# Substitutions in an antibody Fv modelled against a DUF2573 protein

The binder covered a largely helical surface of a DUF2573 domain-containing protein from Bacillaceae, where acidic side chains surrounded a small hydrophobic patch. All structures and outcomes were computed, and none was confirmed by experiment.

Target: MDEKFQEEFDALLSNYTELLLGEENEELKEKVQIWMLYTYMSKNMPGLVKHWNAKFPDGKQTIVQIISEIKKMNEIRKQNQK

Starting Fv: VH: QVQLQESGPGLVKPSETLSLTCTVSGFSISSNHLHWVRQAPGKGLEWLGVIDSLGRKFYNTPFTSRLTISVDTSKNQFSLKLSSVTAADTAVYYCARKGGGGFDHWGQGTLVTVSS VL: EIVLTQSPDFQSVTPKEKVTITCRASQSVYQLLHWYQQKPDQSPKLLIKHASELQSGIPSRFSGSGSGTDFTLTINSLEAEDAATYYCQQILFGIGTFGQGTKLEIK

Structure prediction before any mutation:
């Protein structure tokens, strides 16, 4: 990927994270990307993801923590908009 | 405690380079988006540019040929250089940090006058 | 690119009145619109972020609304200390733009 595209896509991800969570930084952007990819793969290739979960239980635990954090932040964000 | 402080010469001669430094404390430059904004006397706010948390720099279009933003992480400082200045560049210059939304912390501002 | 047009440019107001300032974007900025207050010889102060979220430490008489291209800052029951210039700002895809400002004076 060239540098121009990486800058353009990062701008999109930054705004997406900010709109979703009410704040953004590099850590939150990484968590949002992981959340989106895992969710998509779980829906489209559940057998592969279930196998990964069983092989790497610590990794699965980290995923659960990321999903929970994003949901909590999104709920707080929605309440602040009312 | 998050603080930003501008410093630099208050008087710059036409055609020379305006050079300012923003010293930050209470946060790391490498984890934040840092901006320069100016305000000509009696006028509104004008965005100049940003250095993001990845060290990338974006400049407002009219300034792309004259503006340079740089960072010194060891001193927790970032700097602005504006070349070939004219009287139109006389302004109060602010550094600011973008928070979760908008610029939540600003320096006090420093007036730079461009005059012979 | 994105132009923010505030209205009015200037308003003379009486204490205790409700004041409304508008900001119109030339294209959608979603909710990425912020409001600042600036008093003479002071740095701008963030009032409202993301169109409607009150910044910590800002009095509840300030509120914001809107999404897309049309935004409003409201001061319910104006106080004398609210005499200042107000700016809207968008930051879409990393590029910031300010409105031209709205100056409020006390009658």
């Amino acid at each position: 990927m060239d540098e121009k595209f990486q800058e353009e896509f990062d701008a999109l991800l930054s705004n997406y994270t900010e709109l979703l969570l009410g704040e953004e930084n590099e850590e939150l952007k990484e968590k949002v990307q992981i959340w989106m990819l895992y969710t998509y793969m779980s829906k489209n290739m559940p057998g592969l993801v279930k196998h990964w979960n069983a092989k790497f239980p610590d990794g699965k635990q980290t995923i659960v923590q990321i999903i929970s954090e994003i949901k909590k932040m999104n709920e707080i964000r929605k309440q602040n908009q009312k | 405690q998050v603080q930003l402080q501008e410093s630099g010469p208050g008087l710059v001669k036409p055609s020379e380079t305006l050079s300012l430094t923003c010293t930050v404390s209470g946060f790391s430059i490498s984890s934040n988006h840092l901006h320069w904004v100016r305000q000509a006397p009696g006028k509104g706010l004008e965005w100049l540019g940003v250095i993001d948390s990845l060290g990338r720099k974006f400049y407002n279009t009219p300034f792309t040929s004259r503006l340079t933003i740089s960072v010194d992480t060891s001193k927790n400082q970032f700097s602005l250089k504006l070349s070939s200045v004219t009287a139109a560049d006389t302004a109060v210059y602010y550094c600011a940090r973008k928070g979760g939304g908008g610029f939540d912390h600003w320096g006090q501002g420093t007036l730079v006058t461009v005059s012979s | 690119e994105i132009v923010l047009t505030q209205s009015p440019d200037f308003q003379s107001v009486t204490p205790k009145e409700k004041v409304t300032i508008t900001c119109r974007a030339s294209q959608s900025v979603y909710q990425l619109l912020h409001w600042y207050q600036q008093k003479p010889d002071q740095s701008p102060k963030l009032l409202i972020k993301h169109a409607s979220e009150l910044q910590s430490g800002i009095p509840s008489r300030f509120s914001g609304s809107g999404s897309g291209t049309d935004f409003t800052l409201t001061i319910n029951s104006l106080e004398a200390e609210d005499a200042a210039t107000y700016y809207c700002q968008q930051i879409l895809f990393g590029i910031g733009t300010f409105g031209q400002g709205t100056k409020l004076e006390i009658k």

Numbering is sequential along each chain. Binder residues are marked VH or VL, and unmarked residues belong to the target. Each design was made from and compared with the baseline, the best design so far, which was initially the starting Fv.

## Design 1

VH His33Asp replaced a histidine that grazed Glu24, and VL Leu32Phe enlarged a leucine resting against Asn15, Glu18 and Leu19. In our computational screen, the pair was predicted to weaken binding greatly. No reliable complex emerged. Added negative charge or crowding by the ring could have been responsible.

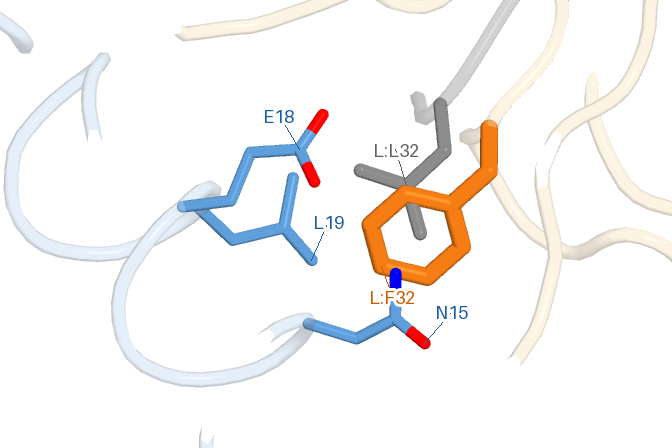
VL Leu32Phe is shown with Asn15, Glu18 and Leu19, with the old side chain gray, the new one orange and target residues blue. Dashes in these pictures mark polar contacts in a single prediction; the text follows the consensus of the predictions, so the two can differ.

## Design 2

VH Arg56Lys altered an arginine that lay against Glu7 and Asp10 and salt-bridged the latter. VL Phe93Met replaced a ring touching Ala11 and Leu12. The binder ended up with about the same predicted affinity, and the baseline stood. Lysine kept the salt bridge, while methionine kept the hydrophobic contacts and a backbone hydrogen bond to Asn15, which probably explained the tolerance.

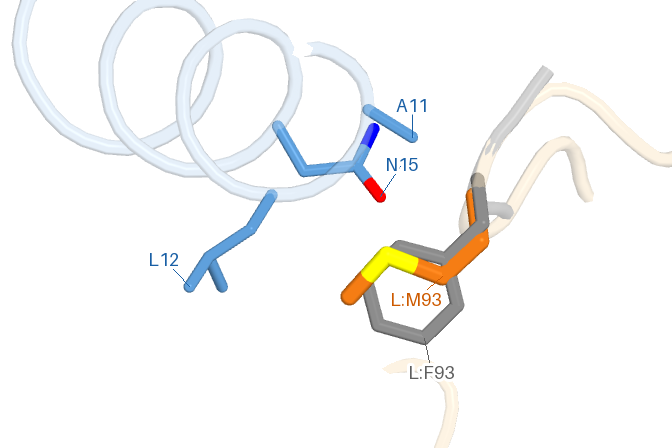
VL Phe93Met is shown with Ala11, Leu12 and Asn15.

## Design 3

VL Leu32Asp changed the leucine contacting Asn15, Glu18 and Leu19, and VL Leu92Phe changed one that only brushed Asn15. The predicted hold on the target became far looser, and the Fv could not be placed with confidence. A carboxylate near Glu18 plausibly exchanged packing for repulsion, although the phenylalanine may also have interfered.

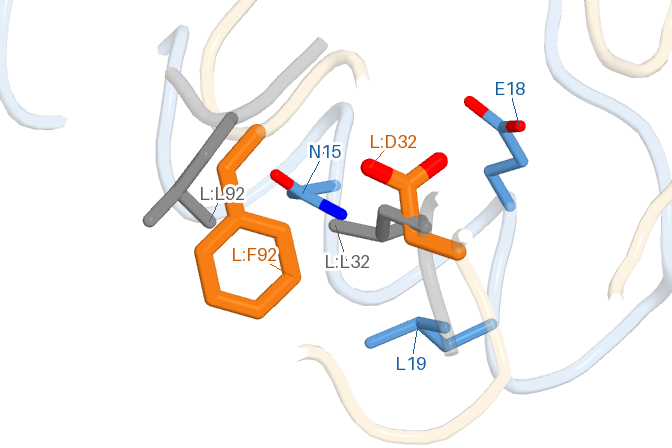
VL Leu32Asp and VL Leu92Phe are shown with Asn15, Glu18 and Leu19.

## Design 4

VH Gly100Asn added a side chain where CDR-H3 skimmed Glu18 and the Gly22–Glu24 loop. VL Gly94Tyr added one at a CDR-L3 position without stable contacts. Together they yielded a tighter predicted binder, which became the baseline.

The asparagine hydrogen-bonded to Glu23, while the tyrosine lay against Ala11 and hydrogen-bonded to Asp10 and Ser14. Neutral donors suit an acidic surface, and these gains apparently outweighed the loss of contacts from VL His50 and VL Glu53 to Arg77. Neither substitution could be credited alone.

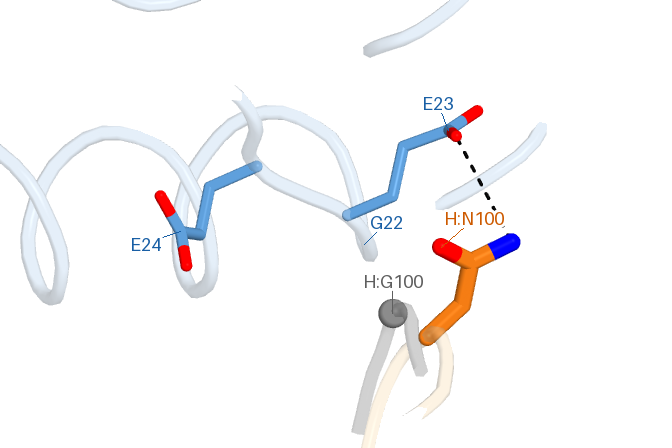
VH Gly100Asn is shown with Gly22, Glu23 and Glu24.

## Design 5

VH Asp52Tyr removed a negative charge near Asp10, and VH Ser53Lys replaced a serine hydrogen-bonded to Glu26. Computed against the baseline, the outcome was negative for binding. The tyrosine hydrogen-bonded to Asp10, and the lysine salt-bridged Asp10 and Glu26 but approached the positive Lys29. VL Tyr94 lost its bond to Asp10, and VH Leu54 left Glu26, suggesting that the new interactions displaced useful ones.

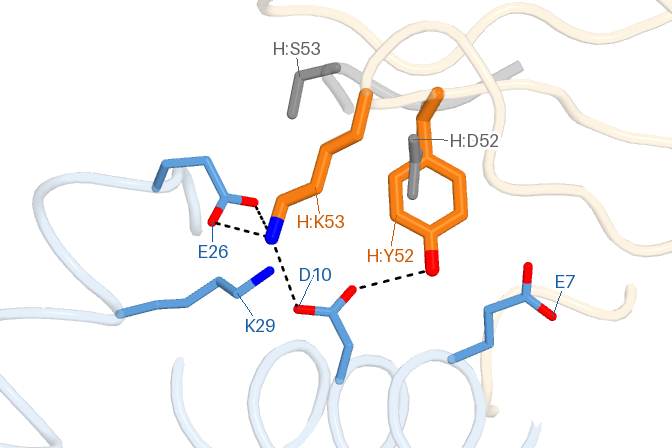
VH Ser53Lys and VH Asp52Tyr are shown with Glu7, Asp10, Glu26 and Lys29.

## Design 6

VL Tyr30Gly removed a ring touching Leu19, VL Gln31Asn shortened an amide bonded to Arg77 and Gln81, and VL Tyr94Phe altered the partner of Asp10 and Ser14. The combination was predicted to weaken binding. Glycine made no lasting contact, asparagine bonded only to Gln81, and phenylalanine met Ala11 and Ser14 without hydrogen bonds. New bonds from CDR-L2 to Gln81 apparently did not compensate.

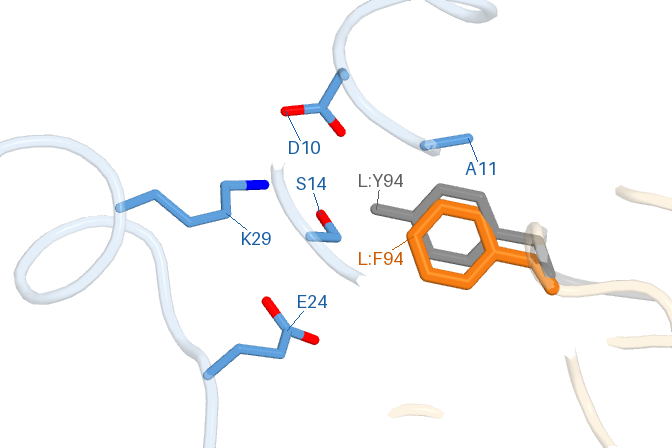
VL Tyr94Phe is shown with Asp10, Ala11, Ser14, Glu24 and Lys29.

## Design 7

VH His33Lys placed a positive charge where histidine had grazed Glu24, and VL Leu32Phe again replaced the leucine against Asn15, Glu18 and Leu19. The binder ended up with far worse predicted binding and no dependable pose. Opposite charges at VH position 33 had now fared alike, making the shared phenylalanine the likelier cause.

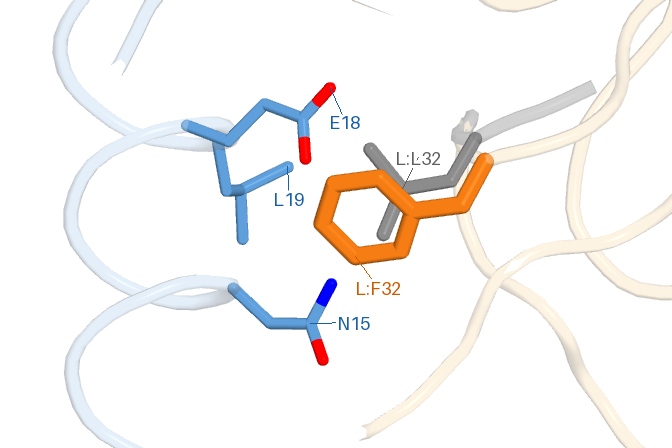
VL Leu32Phe is shown with Asn15, Glu18 and Leu19.

## Design 8

VH Gly55Glu changed a position without steady contacts, and VH Asn100Gly removed the amide bonded to Glu23. The modelled hold was neither tighter nor looser, so the baseline was kept. The glutamate found no partner, and the glycine only skimmed the target. This hinted that VL Tyr94 had supplied more of the gain in design 4.

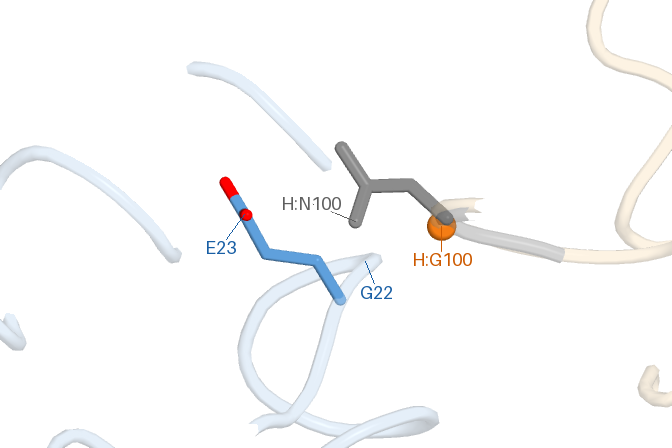
VH Asn100Gly is shown with Gly22 and Glu23.

## Design 9

VH Asn100Gly again removed the partner of Glu23, while VL Gln31Asn shortened the side chain bonded to Arg77 and Gln81. Applied to the baseline, they yielded a looser predicted binder. Both new residues made only glancing contacts, and VH Arg56 came near Lys29. Given design 8, the shorter reach of VL Asn31 was the more probable cost.

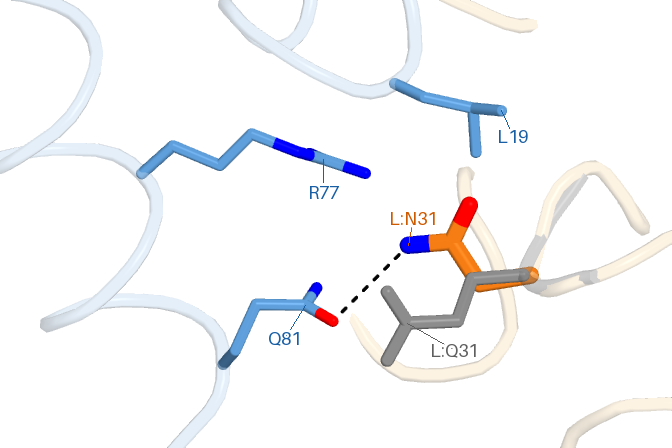
VL Gln31Asn is shown with Leu19, Arg77 and Gln81.

## Design 10

VH Arg56Lys changed the residue salt-bridged to Asp10, and VH Asn100Gly changed the one bonded to Glu23. Relative to the baseline, computed binding was flat, and neither was retained. Lysine touched Glu7 without a salt bridge, while VL Tyr94 gained packing against Asp10. The bridge therefore seemed dispensable.

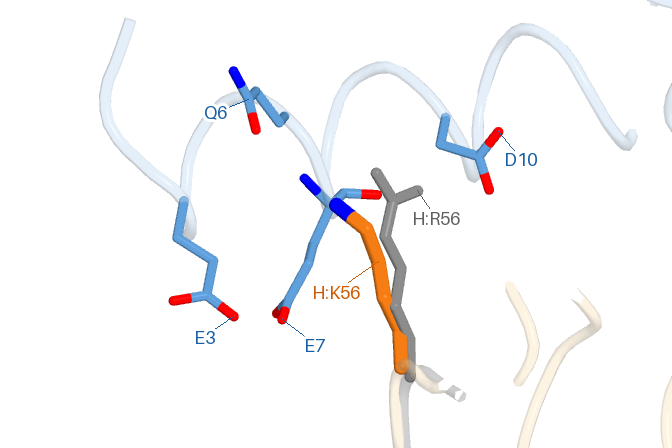
VH Arg56Lys is shown with Glu3, Gln6, Glu7 and Asp10.

## Design 11

VH Arg56Tyr replaced the arginine on Glu7 and Asp10, and VL Tyr94Trp replaced the tyrosine bonded to Asp10 and Ser14. The pair was predicted to leave binding essentially unchanged and was not carried forward. The pose shifted, with tyrosine lying along Gln6, Glu7 and Asp10 and tryptophan against Ala11, Ser14 and Glu24. Broader packing may have balanced the lost polar interactions.

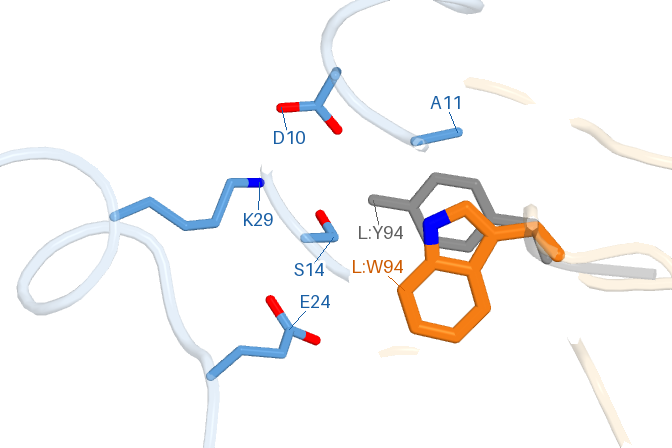
VL Tyr94Trp is shown with Asp10, Ala11, Ser14, Glu24 and Lys29.

## Design 12

VH Phe58Tyr and VL Gln55His altered positions lacking stable contacts, and VH Asn100Gly removed the amide at Glu23. In the prediction, the Fv ended up binding about as well as before, leaving the baseline in place. The tyrosine brushed Glu7, and VL His55 remained unengaged. A new bond from VH His33 to Glu24 may have offset the one lost.

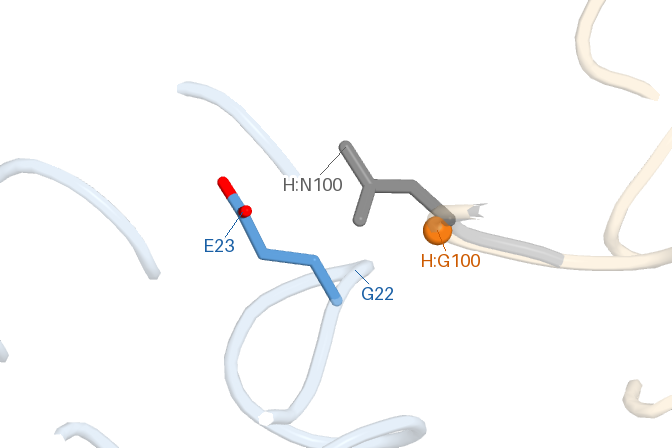
VH Asn100Gly is shown with Gly22 and Glu23.

## Design 13

VH Gly101Leu added bulk beside Glu18, VL Leu32Val shortened the leucine against Asn15, Glu18 and Leu19, and VL Tyr94Ser removed the ring on Ala11. The predicted effect was a much looser hold. Without a trustworthy complex, crowding in CDR-H3 could not be distinguished from lost VL packing.

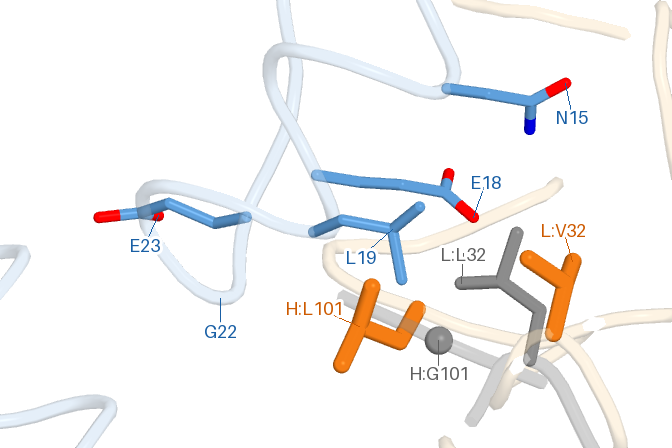
VL Leu32Val and VH Gly101Leu are shown with Asn15, Glu18, Leu19, Gly22 and Glu23.

## Design 14

VH His33Asn replaced the histidine grazing Glu24, VH Asp52Thr removed the carboxylate near Asp10, and VH Arg56Tyr replaced the arginine salt-bridged to Asp10. These substitutions yielded a far tighter predicted binder, which became the baseline.

The asparagine hydrogen-bonded to Glu24, the threonine made no steady contact, and the tyrosine covered Gln6, Glu7 and Asp10. VL Tyr94 gained packing against Asp10 and Ser14 but lost its bond to Ser14. Relief of repulsion, a new hydrogen bond and aromatic packing plausibly acted together, although their shares were unresolved.

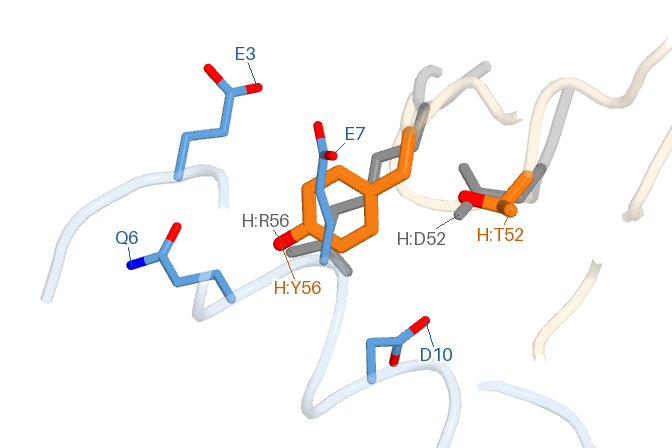
VH Arg56Tyr and VH Asp52Thr are shown with Glu3, Gln6, Glu7 and Asp10.

## Design 15

VH Tyr56Asn removed the ring along Gln6, Glu7 and Asp10, VL Leu32Gly the side chain against Asn15, Glu18 and Leu19, and VL Tyr94Phe the hydroxyl at Asp10. Computed against the baseline, the outcome was strongly negative for binding. Asparagine reached only Glu7, glycine scarcely met Leu19, and phenylalanine made no hydrogen bond. Losses across several sites probably accumulated.

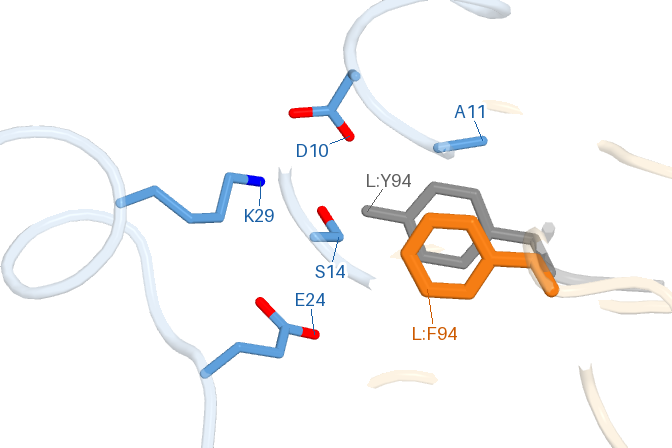
VL Tyr94Phe is shown with Asp10, Ala11, Ser14, Glu24 and Lys29.

## Design 16

VH Tyr56Arg replaced the ring on Gln6, Glu7 and Asp10, and VH Asn100Asp made the partner of Glu23 acidic. In our screen, the pair was predicted to weaken binding. Arginine bonded to Gln6 and touched Glu7 but did not recover its salt bridge, while aspartate touched Glu23 without hydrogen bonding. Either change could have contributed.

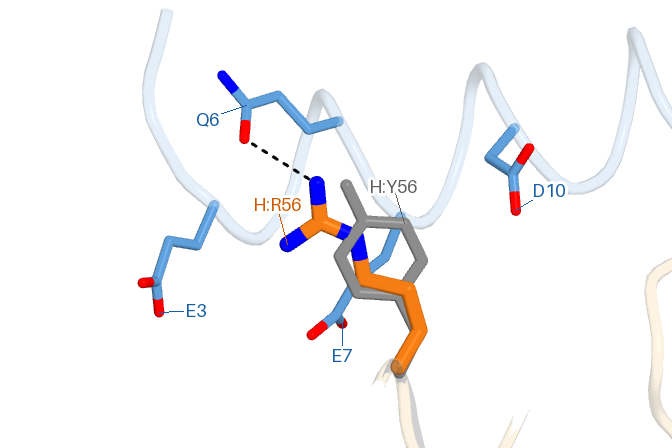
VH Tyr56Arg is shown with Glu3, Gln6, Glu7 and Asp10.

## Design 17

VH Tyr56Arg replaced the same ring, now with VH Asn100Gly removing the amide bonded to Glu23. The binder ended up with worse predicted binding. Arginine engaged Gln6 and Glu7 but not Asp10, and glycine made only faint contacts. Because that glycine had been tolerated in designs 8, 10 and 12, losing the tyrosine was the likelier cause.

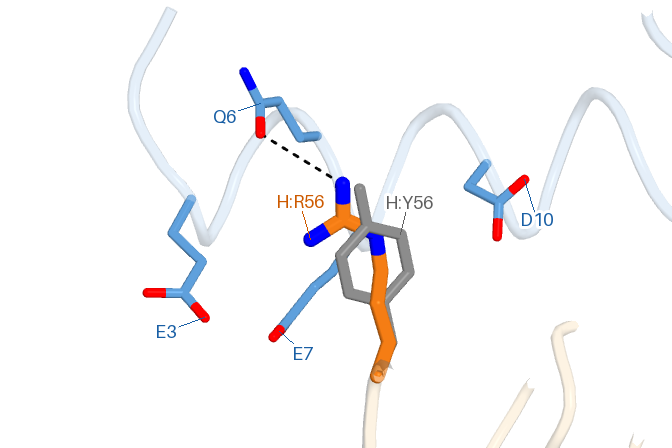
VH Tyr56Arg is shown with Glu3, Gln6, Glu7 and Asp10.

## Final design and target preferences

Design 14 was the best overall, carrying VH His33Asn, VH Asp52Thr, VH Arg56Tyr, VH Gly100Asn and VL Gly94Tyr. It was predicted to bind far better than the starting Fv, and its interface was modelled with moderate confidence.

Final Fv: VH: QVQLQESGPGLVKPSETLSLTCTVSGFSISSNNLHWVRQAPGKGLEWLGVITSLGYKFYNTPFTSRLTISVDTSKNQFSLKLSSVTAADTAVYYCARKGNGGFDHWGQGTLVTVSS VL: EIVLTQSPDFQSVTPKEKVTITCRASQSVYQLLHWYQQKPDQSPKLLIKHASELQSGIPSRFSGSGSGTDFTLTINSLEAEDAATYYCQQILFYIGTFGQGTKLEIK

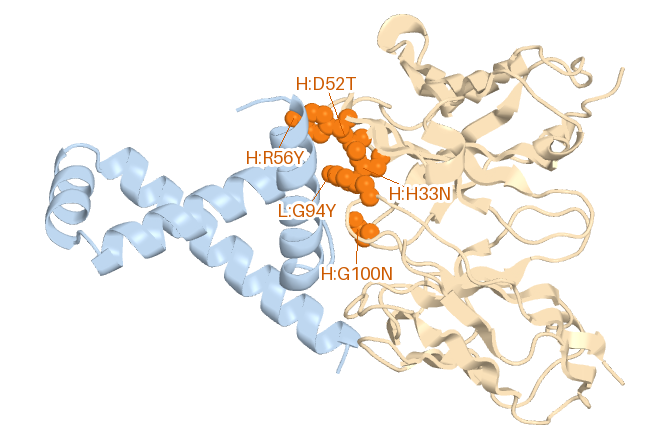
The final complex is shown with the target pale blue, the binder pale orange and side chains differing from the start as orange spheres.

The predictions favored leucine at VL position 32 against Asn15, Glu18 and Leu19. Every design replacing it fared far worse, although each carried other substitutions. VL position 93 accepted phenylalanine or methionine over Ala11 and Leu12, and VL position 94 suited a large aromatic residue, with tyrosine also bonding to Asp10. VH Lys98 and VL His50 engaged Glu18 but were never varied.

Around this patch, the predictions favored neutral residues: tyrosine at VH position 56, asparagine at VH position 33 and threonine at VH position 52. Asparagine at VH position 100 appeared less important. Judging from combined substitutions, they disfavored trimming VL Tyr30 or VL Gln31, removing the VL Tyr94 hydroxyl and placing carboxylates beside the target's own. Despite the acidic surface, no design that introduced lysine improved predicted binding, and the modelled gains came with aromatic packing and uncharged hydrogen-bond donors.